User: A phenylalanine on a short helix stands out at this site on the Killer toxin Kp4 domain-containing protein, with loops around it. I have the target and an 88-residue minibinder.

Target: MKFFTTISLFSLFMTSALAVASPAPSAVAVLETSPSSPLMKRETIDCKGSSLCHFLNGDHCRQAFEEGFADSVTYYSEVRRVVIQFDLFKTYCLAMFTCENPDDYAWGKTGAELKERFRNLKTVSNCEKCGTNWFWGSCRVTLNYCSGKGCGTA

Starting binder: MEREEKQREFRRLRRELRRRFGPDNRILNQFMDNFRYALFGDPDNPDKYPPLEDEDDYRDLLDLIRDFAELFGEDGDDLRREFRRFFQ

A model of the two together, with the target as the first chain:
């Protein structure tokens, strides 16, 4: 039996008052004119990393970003997350979000967005363990081997 | 050390460690396979993880070797000395 859907015109005519005036159109216009055009290449991926990436477990690298970033949190600065493997050897997989140009942090990235860029290492380019996704401006996410001071996290 | 000399030394070390810890030791065999790729690169993807040439990566490898030695109740300094020969 097929369900008949009642045709409902939900006219969301939100001539919602500009109750919150946007009296700073010039600041908004400056922000809108920034070179954030979506016409640029969305992402560039490589599977490069340290020689020691051969010793990593890719599941622990995945854990580093899946558990290290929160979907609803927006990140405005460099973030480093490390998972330590203890089953055979003490190895460290680093998941990092960073931008070369500090001004590029101003857009913010949610954990959900960052996790998708990390996942694309595997799903788009079949990176098994280490790799980098340059996905916007000067920003990237990277999986790599680190140890000791090289991990850069508390 | 030249590539051919590294290959000879790697085979010698692998034979010695297999003799000491058993030829069917899965932990040893996995470690030595990973070490072989770190020394020589992955022939199918040579640009992905380059051969070990960076001093910081070398130091990290010596820490892995210490952890490896502890798994077998060995003196980590003795094993690290054997592996240092690759990076004189």

How do they meet?

Model: Every structure and binding outcome here is computed, and none is measured. That phenylalanine, target Phe55, meets binder helices 2 and 3, as do target Leu88 and Phe89. The binder loop between these helices follows the target from Cys47 to His54. Each variant is compared with the parent, the best design so far.

User: What does F31I/N34Q do in helix 2?

Model: Predicted affinity is about unchanged, so the parent stays. Binder Phe31 touches target Phe55 and Phe89, whereas the smaller Ile31 reaches only Phe89. Position 34 trades target His54 for Phe89 while keeping Phe55. The pose shifts, with helix 2 gaining contacts and the binder loop losing some, which may balance out.

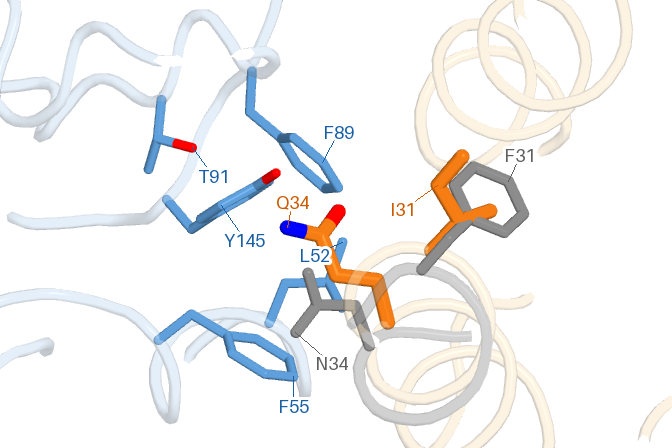
F31I/N34Q near target Phe55 and Phe89, with the old binder laid onto the new pose; old side chains are gray, new ones orange and target residues blue. In every panel, a dashed line is a polar contact in that particular model; the text follows the consensus of the predictions, so the two can differ.

User: And Q30L/D57Y, in helices 2 and 3?

Model: It underperforms badly in silico. Binder Gln30 grazes target Leu88, and Leu30 finds no lasting contact. Binder Asp57 hydrogen-bonds to target Ser50, while Tyr57 only rests against it. A bulky ring may suit this polar spot poorly, but either substitution could be responsible.

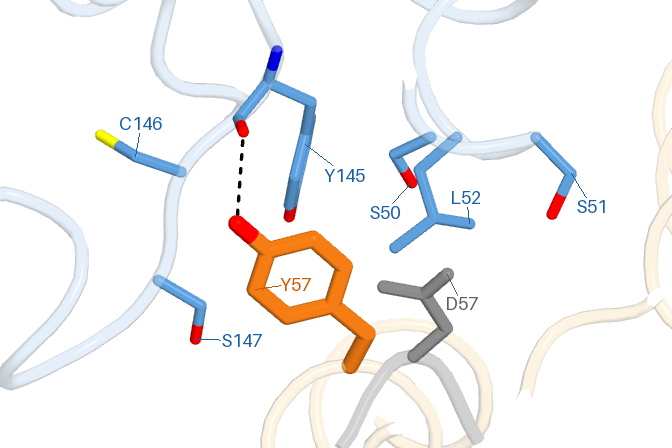
D57Y beside target Ser50, Ser51 and Leu52.

User: What about P50Y in the loop?

Model: Predicted affinity decreases. Like the proline, Tyr50 makes a backbone hydrogen bond to target Ser51, and it adds another to Gly49 while touching Lys48 and Gly49. However, binder Tyr49 loses those same two residues and its hydrogen bond to the target Cys130 backbone. Proline's rigidity may help hold its neighbour in place.

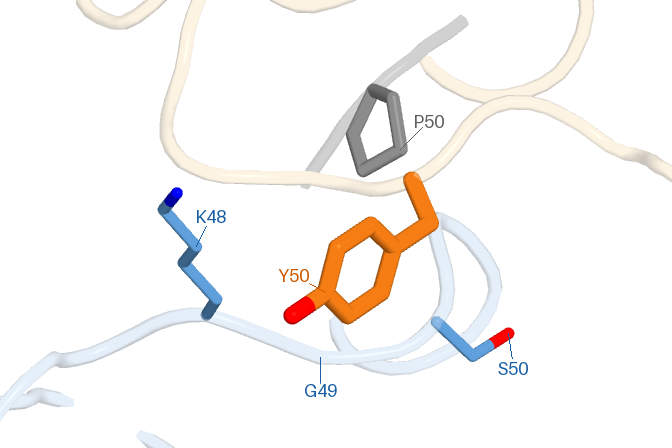
P50Y with target Lys48, Gly49 and Ser50.

User: How does F68I fare in helix 3?

Model: There is a large decrease in predicted affinity. Both side chains touch target Phe89, so the contacts alone don't explain it. A flat aromatic ring may fit against Phe89, or within the binder, better than a smaller branched chain.

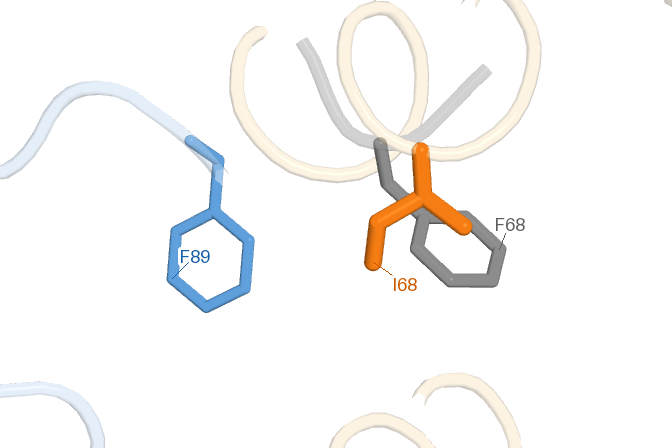
F68I next to target Phe89.

User: And I27L in helix 2?

Model: It performs about level with the parent in silico and is not kept. Both isomers lie against target Leu88, suggesting that this greasy contact tolerates either branching pattern.

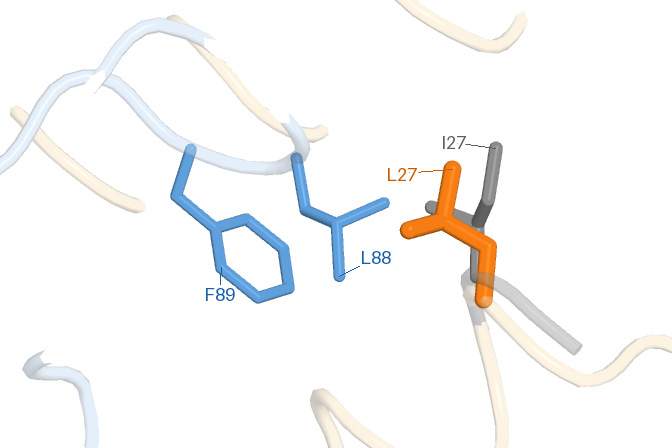
I27L by target Leu88 and Phe89.

User: What happens with F35H, also in helix 2?

Model: Predicted affinity decreases sharply, and the binder can no longer be placed reliably. Binder Phe35 only brushes target Phe55, so direct contact explains little. The hydrophobic ring may support the binder's own fold in a way that polar histidine cannot.

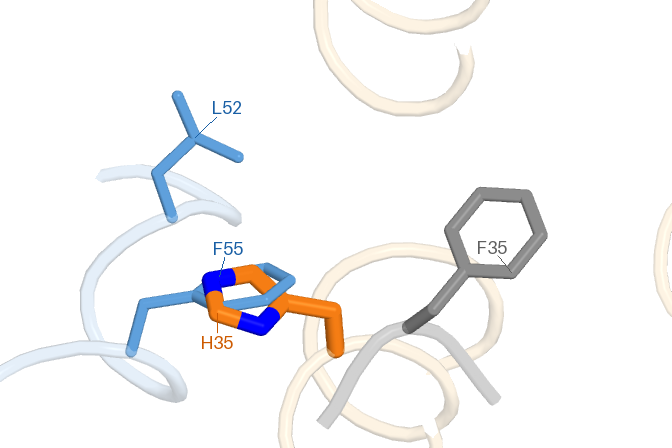
F35H laid onto the parent's pose, near target Leu52 and Phe55.

User: And F35D/P51F?

Model: This variant underperforms by a wide margin in silico, with no dependable binding arrangement. Aspartate puts a charge where binder Phe35 skims target Phe55. Phenylalanine replaces loop residue Pro51, whose backbone hydrogen-bonds to target Ser51. The histidine result makes position 35 a suspect, but the two effects aren't separated.

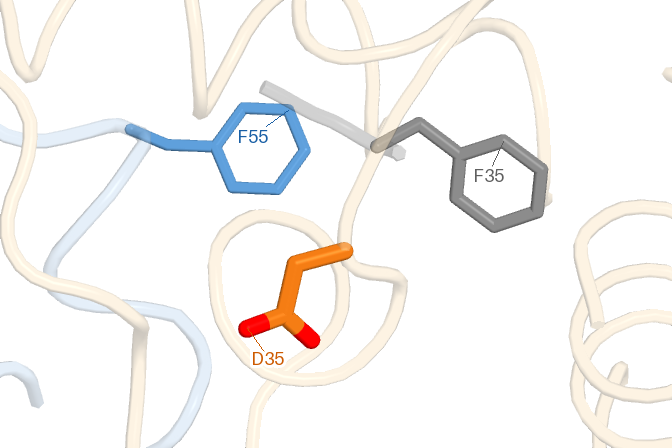
F35D laid onto the parent's pose, with target Phe55.

User: What does L52K/L71R give, in the loop and helix 3?

Model: A steep decrease in predicted affinity, and an uncertain pose. In the parent, binder Leu52 touches target Ser51 and bonds to it through the backbone, while binder Leu71 meets target Leu88. Long, charged side chains may disturb either spot, though neither can be singled out.

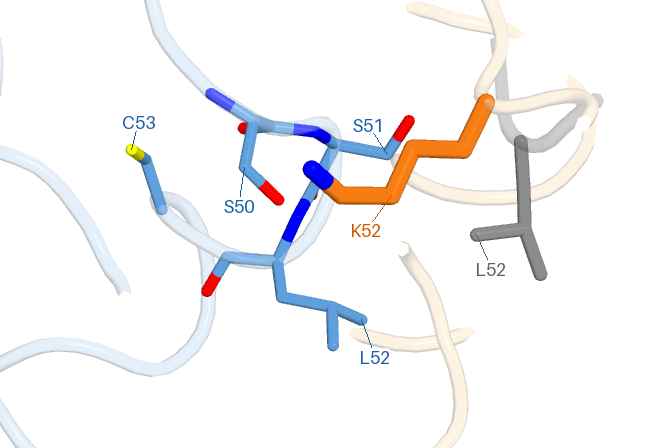
L52K laid onto the parent's pose, beside target Ser50, Ser51, Leu52 and Cys53.

User: How about Y37I in helix 2?

Model: It underperforms heavily in silico. Binder Tyr37 leans on target His54, but with isoleucine no trustworthy complex emerges. A short side chain that branches near the backbone may lack the reach for that histidine.

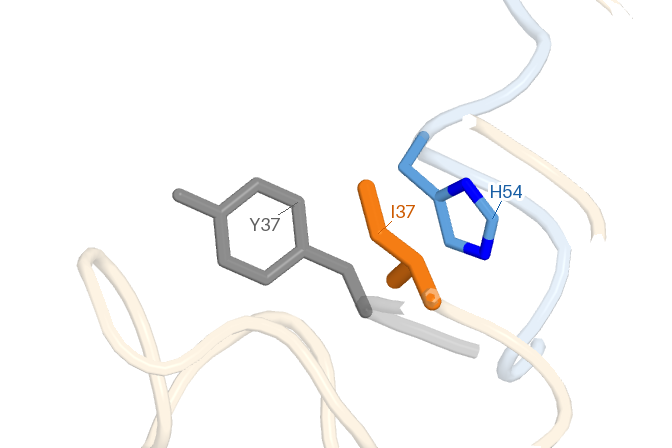
Y37I with target His54.

User: And L64W in helix 3?

Model: Predicted affinity decreases greatly, leaving the binder's placement unresolved. Binder Leu64 sits against target Phe55. Tryptophan is hydrophobic too, but probably too large for the space.

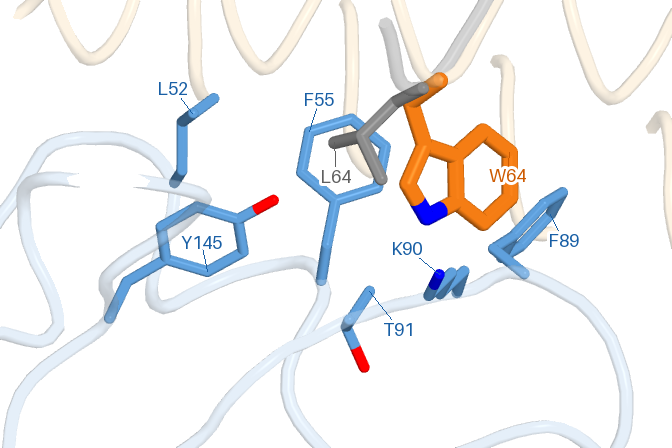
L64W laid onto the parent's pose, among target Leu52, Phe55, Phe89 and Tyr145.

User: What about L64D?

Model: It too underperforms severely in silico and has no reliable pose. Aspartate would replace leucine's greasy contact with a charge beside target Phe55. Together, these variants suggest that position 64 needs both moderate size and hydrophobicity.

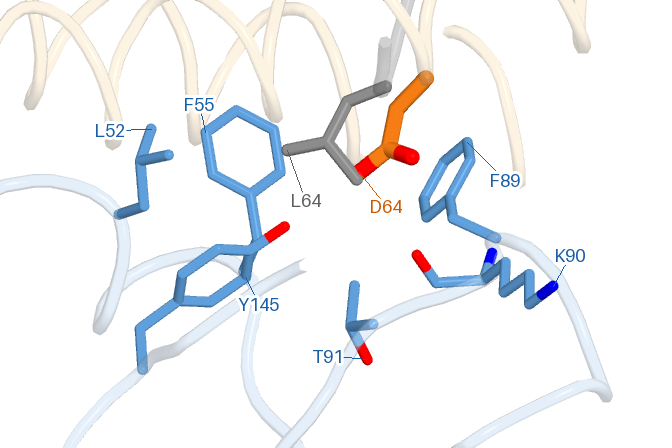
L64D laid onto the parent's pose, among target Leu52, Phe55, Phe89 and Tyr145.

User: What does L71Q do in helix 3?

Model: Predicted affinity increases, and this variant becomes the parent. Where leucine rests against target Leu88, Gln71 hydrogen-bonds to that residue's backbone. A neutral amide plausibly suits an interface edge with accessible backbone. Binder Asp57 meanwhile loses its hydrogen bond to target Ser50, so that bond appears dispensable.

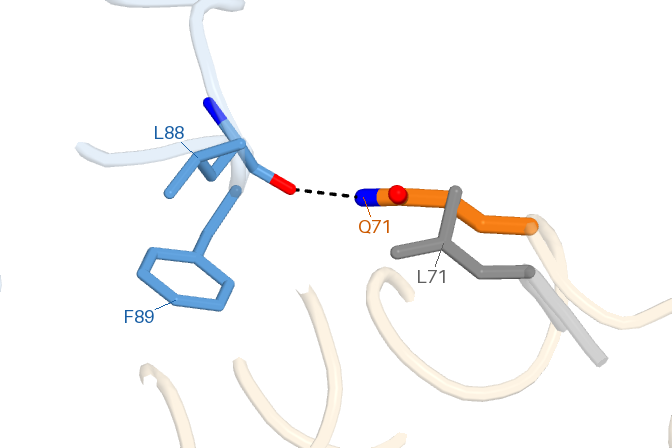
L71Q by target Leu88 and Phe89.

User: And Y37K/L52I on that parent?

Model: It outperforms the parent in silico, so both substitutions carry forward. Binder Lys37 keeps tyrosine's contact with target His54, perhaps because its long chain has reach that isoleucine lacks. Binder Ile52 still touches target Ser51 and restores the backbone hydrogen bond, which is missing in the L71Q parent. Neither substitution is isolated, so the credit belongs to the pair.

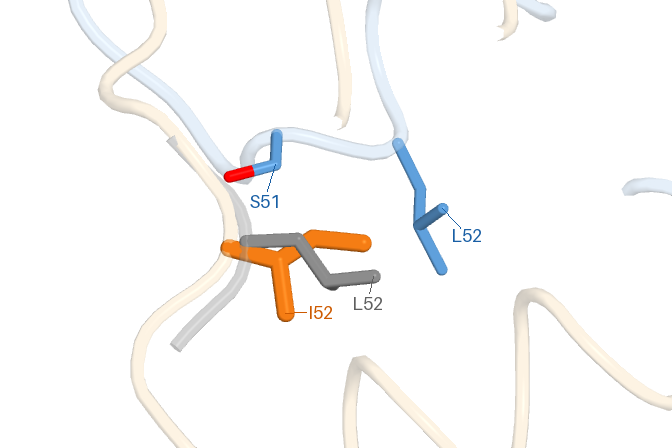
L52I beside target Ser51 and Leu52.

User: What follows from I52Y in the loop?

Model: Predicted affinity hardly changes, and Ile52 stays. Tyr52 gives up the hydrogen bond and makes only glancing contact with target Ser51. Binder Lys48 also loses its backbone bond to target Gly49, while binder Asp60 and Leu61 lose contact with target Leu52 and Phe55, respectively. The contacts don't explain why this costs so little.

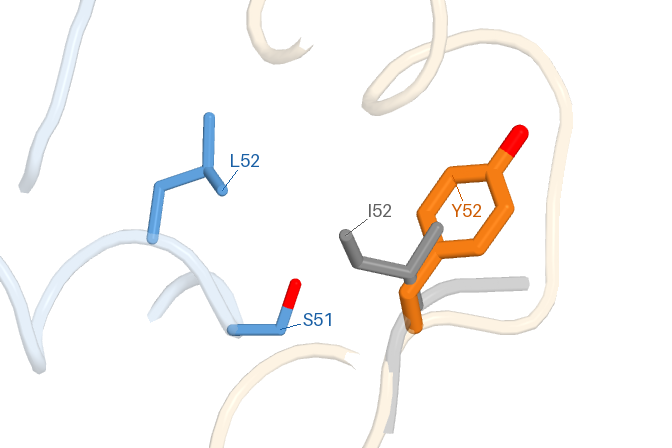
I52Y beside target Ser51 and Leu52.

User: And F35P in helix 2?

Model: The decrease in predicted affinity is large, with no settled pose. Proline removes the ring near target Phe55 and lacks the backbone NH that a helix normally uses. As with histidine and aspartate, the inferred problem is weakened support for the binder's fold.

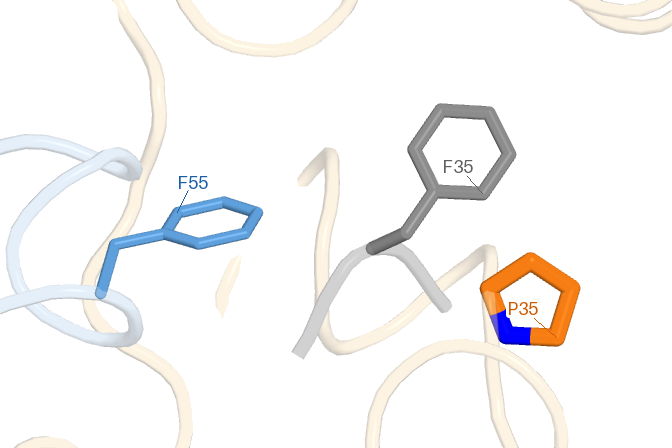
F35P laid onto the parent's pose, with target Phe55.

User: Which design is best overall?

Model: The one carrying Y37K/L52I/L71Q, which far outperforms the start in silico and has a confidently predicted interface. In this model Gln71 touches target Leu88 without the hydrogen bond, so that bond is an uncertain explanation for its benefit.

Final binder: MEREEKQREFRRLRRELRRRFGPDNRILNQFMDNFRKALFGDPDNPDKYPPIEDEDDYRDLLDLIRDFAEQFGEDGDDLRREFRRFFQ

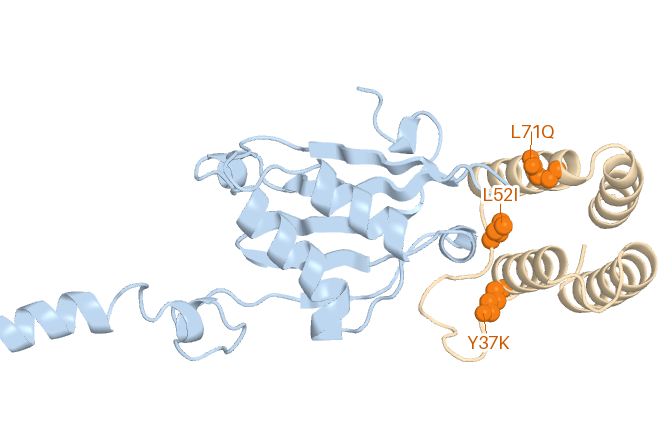
The whole final complex, with the target pale blue, the binder pale orange and the side chains that differ from the start as orange spheres.

User: What does this target want from a binder?

Model: The predictions favor a hydrophobic face over target Phe55, Leu88 and Phe89. On the binder, that means leucine at 61 and 64, phenylalanine at 68, isoleucine or leucine at 27, and a hydrophobic residue at 31, with Phe35 probably supporting the fold.

Around that face, they favor glutamine at 71 and a side chain at 37 long enough to reach target His54, best as Lys37 paired with Ile52. The binder loop from 48 to 52 supplies backbone hydrogen bonds to target Gly49 and Ser51, with Tyr49 reaching target Cys130 and Pro50 preferred over tyrosine.

The predictions argue against extra bulk or charge at 64, isoleucine at 37 or 68, and polar residues or proline at 35. Q30L/D57Y and L52K/L71R are also disfavored, though only as pairs.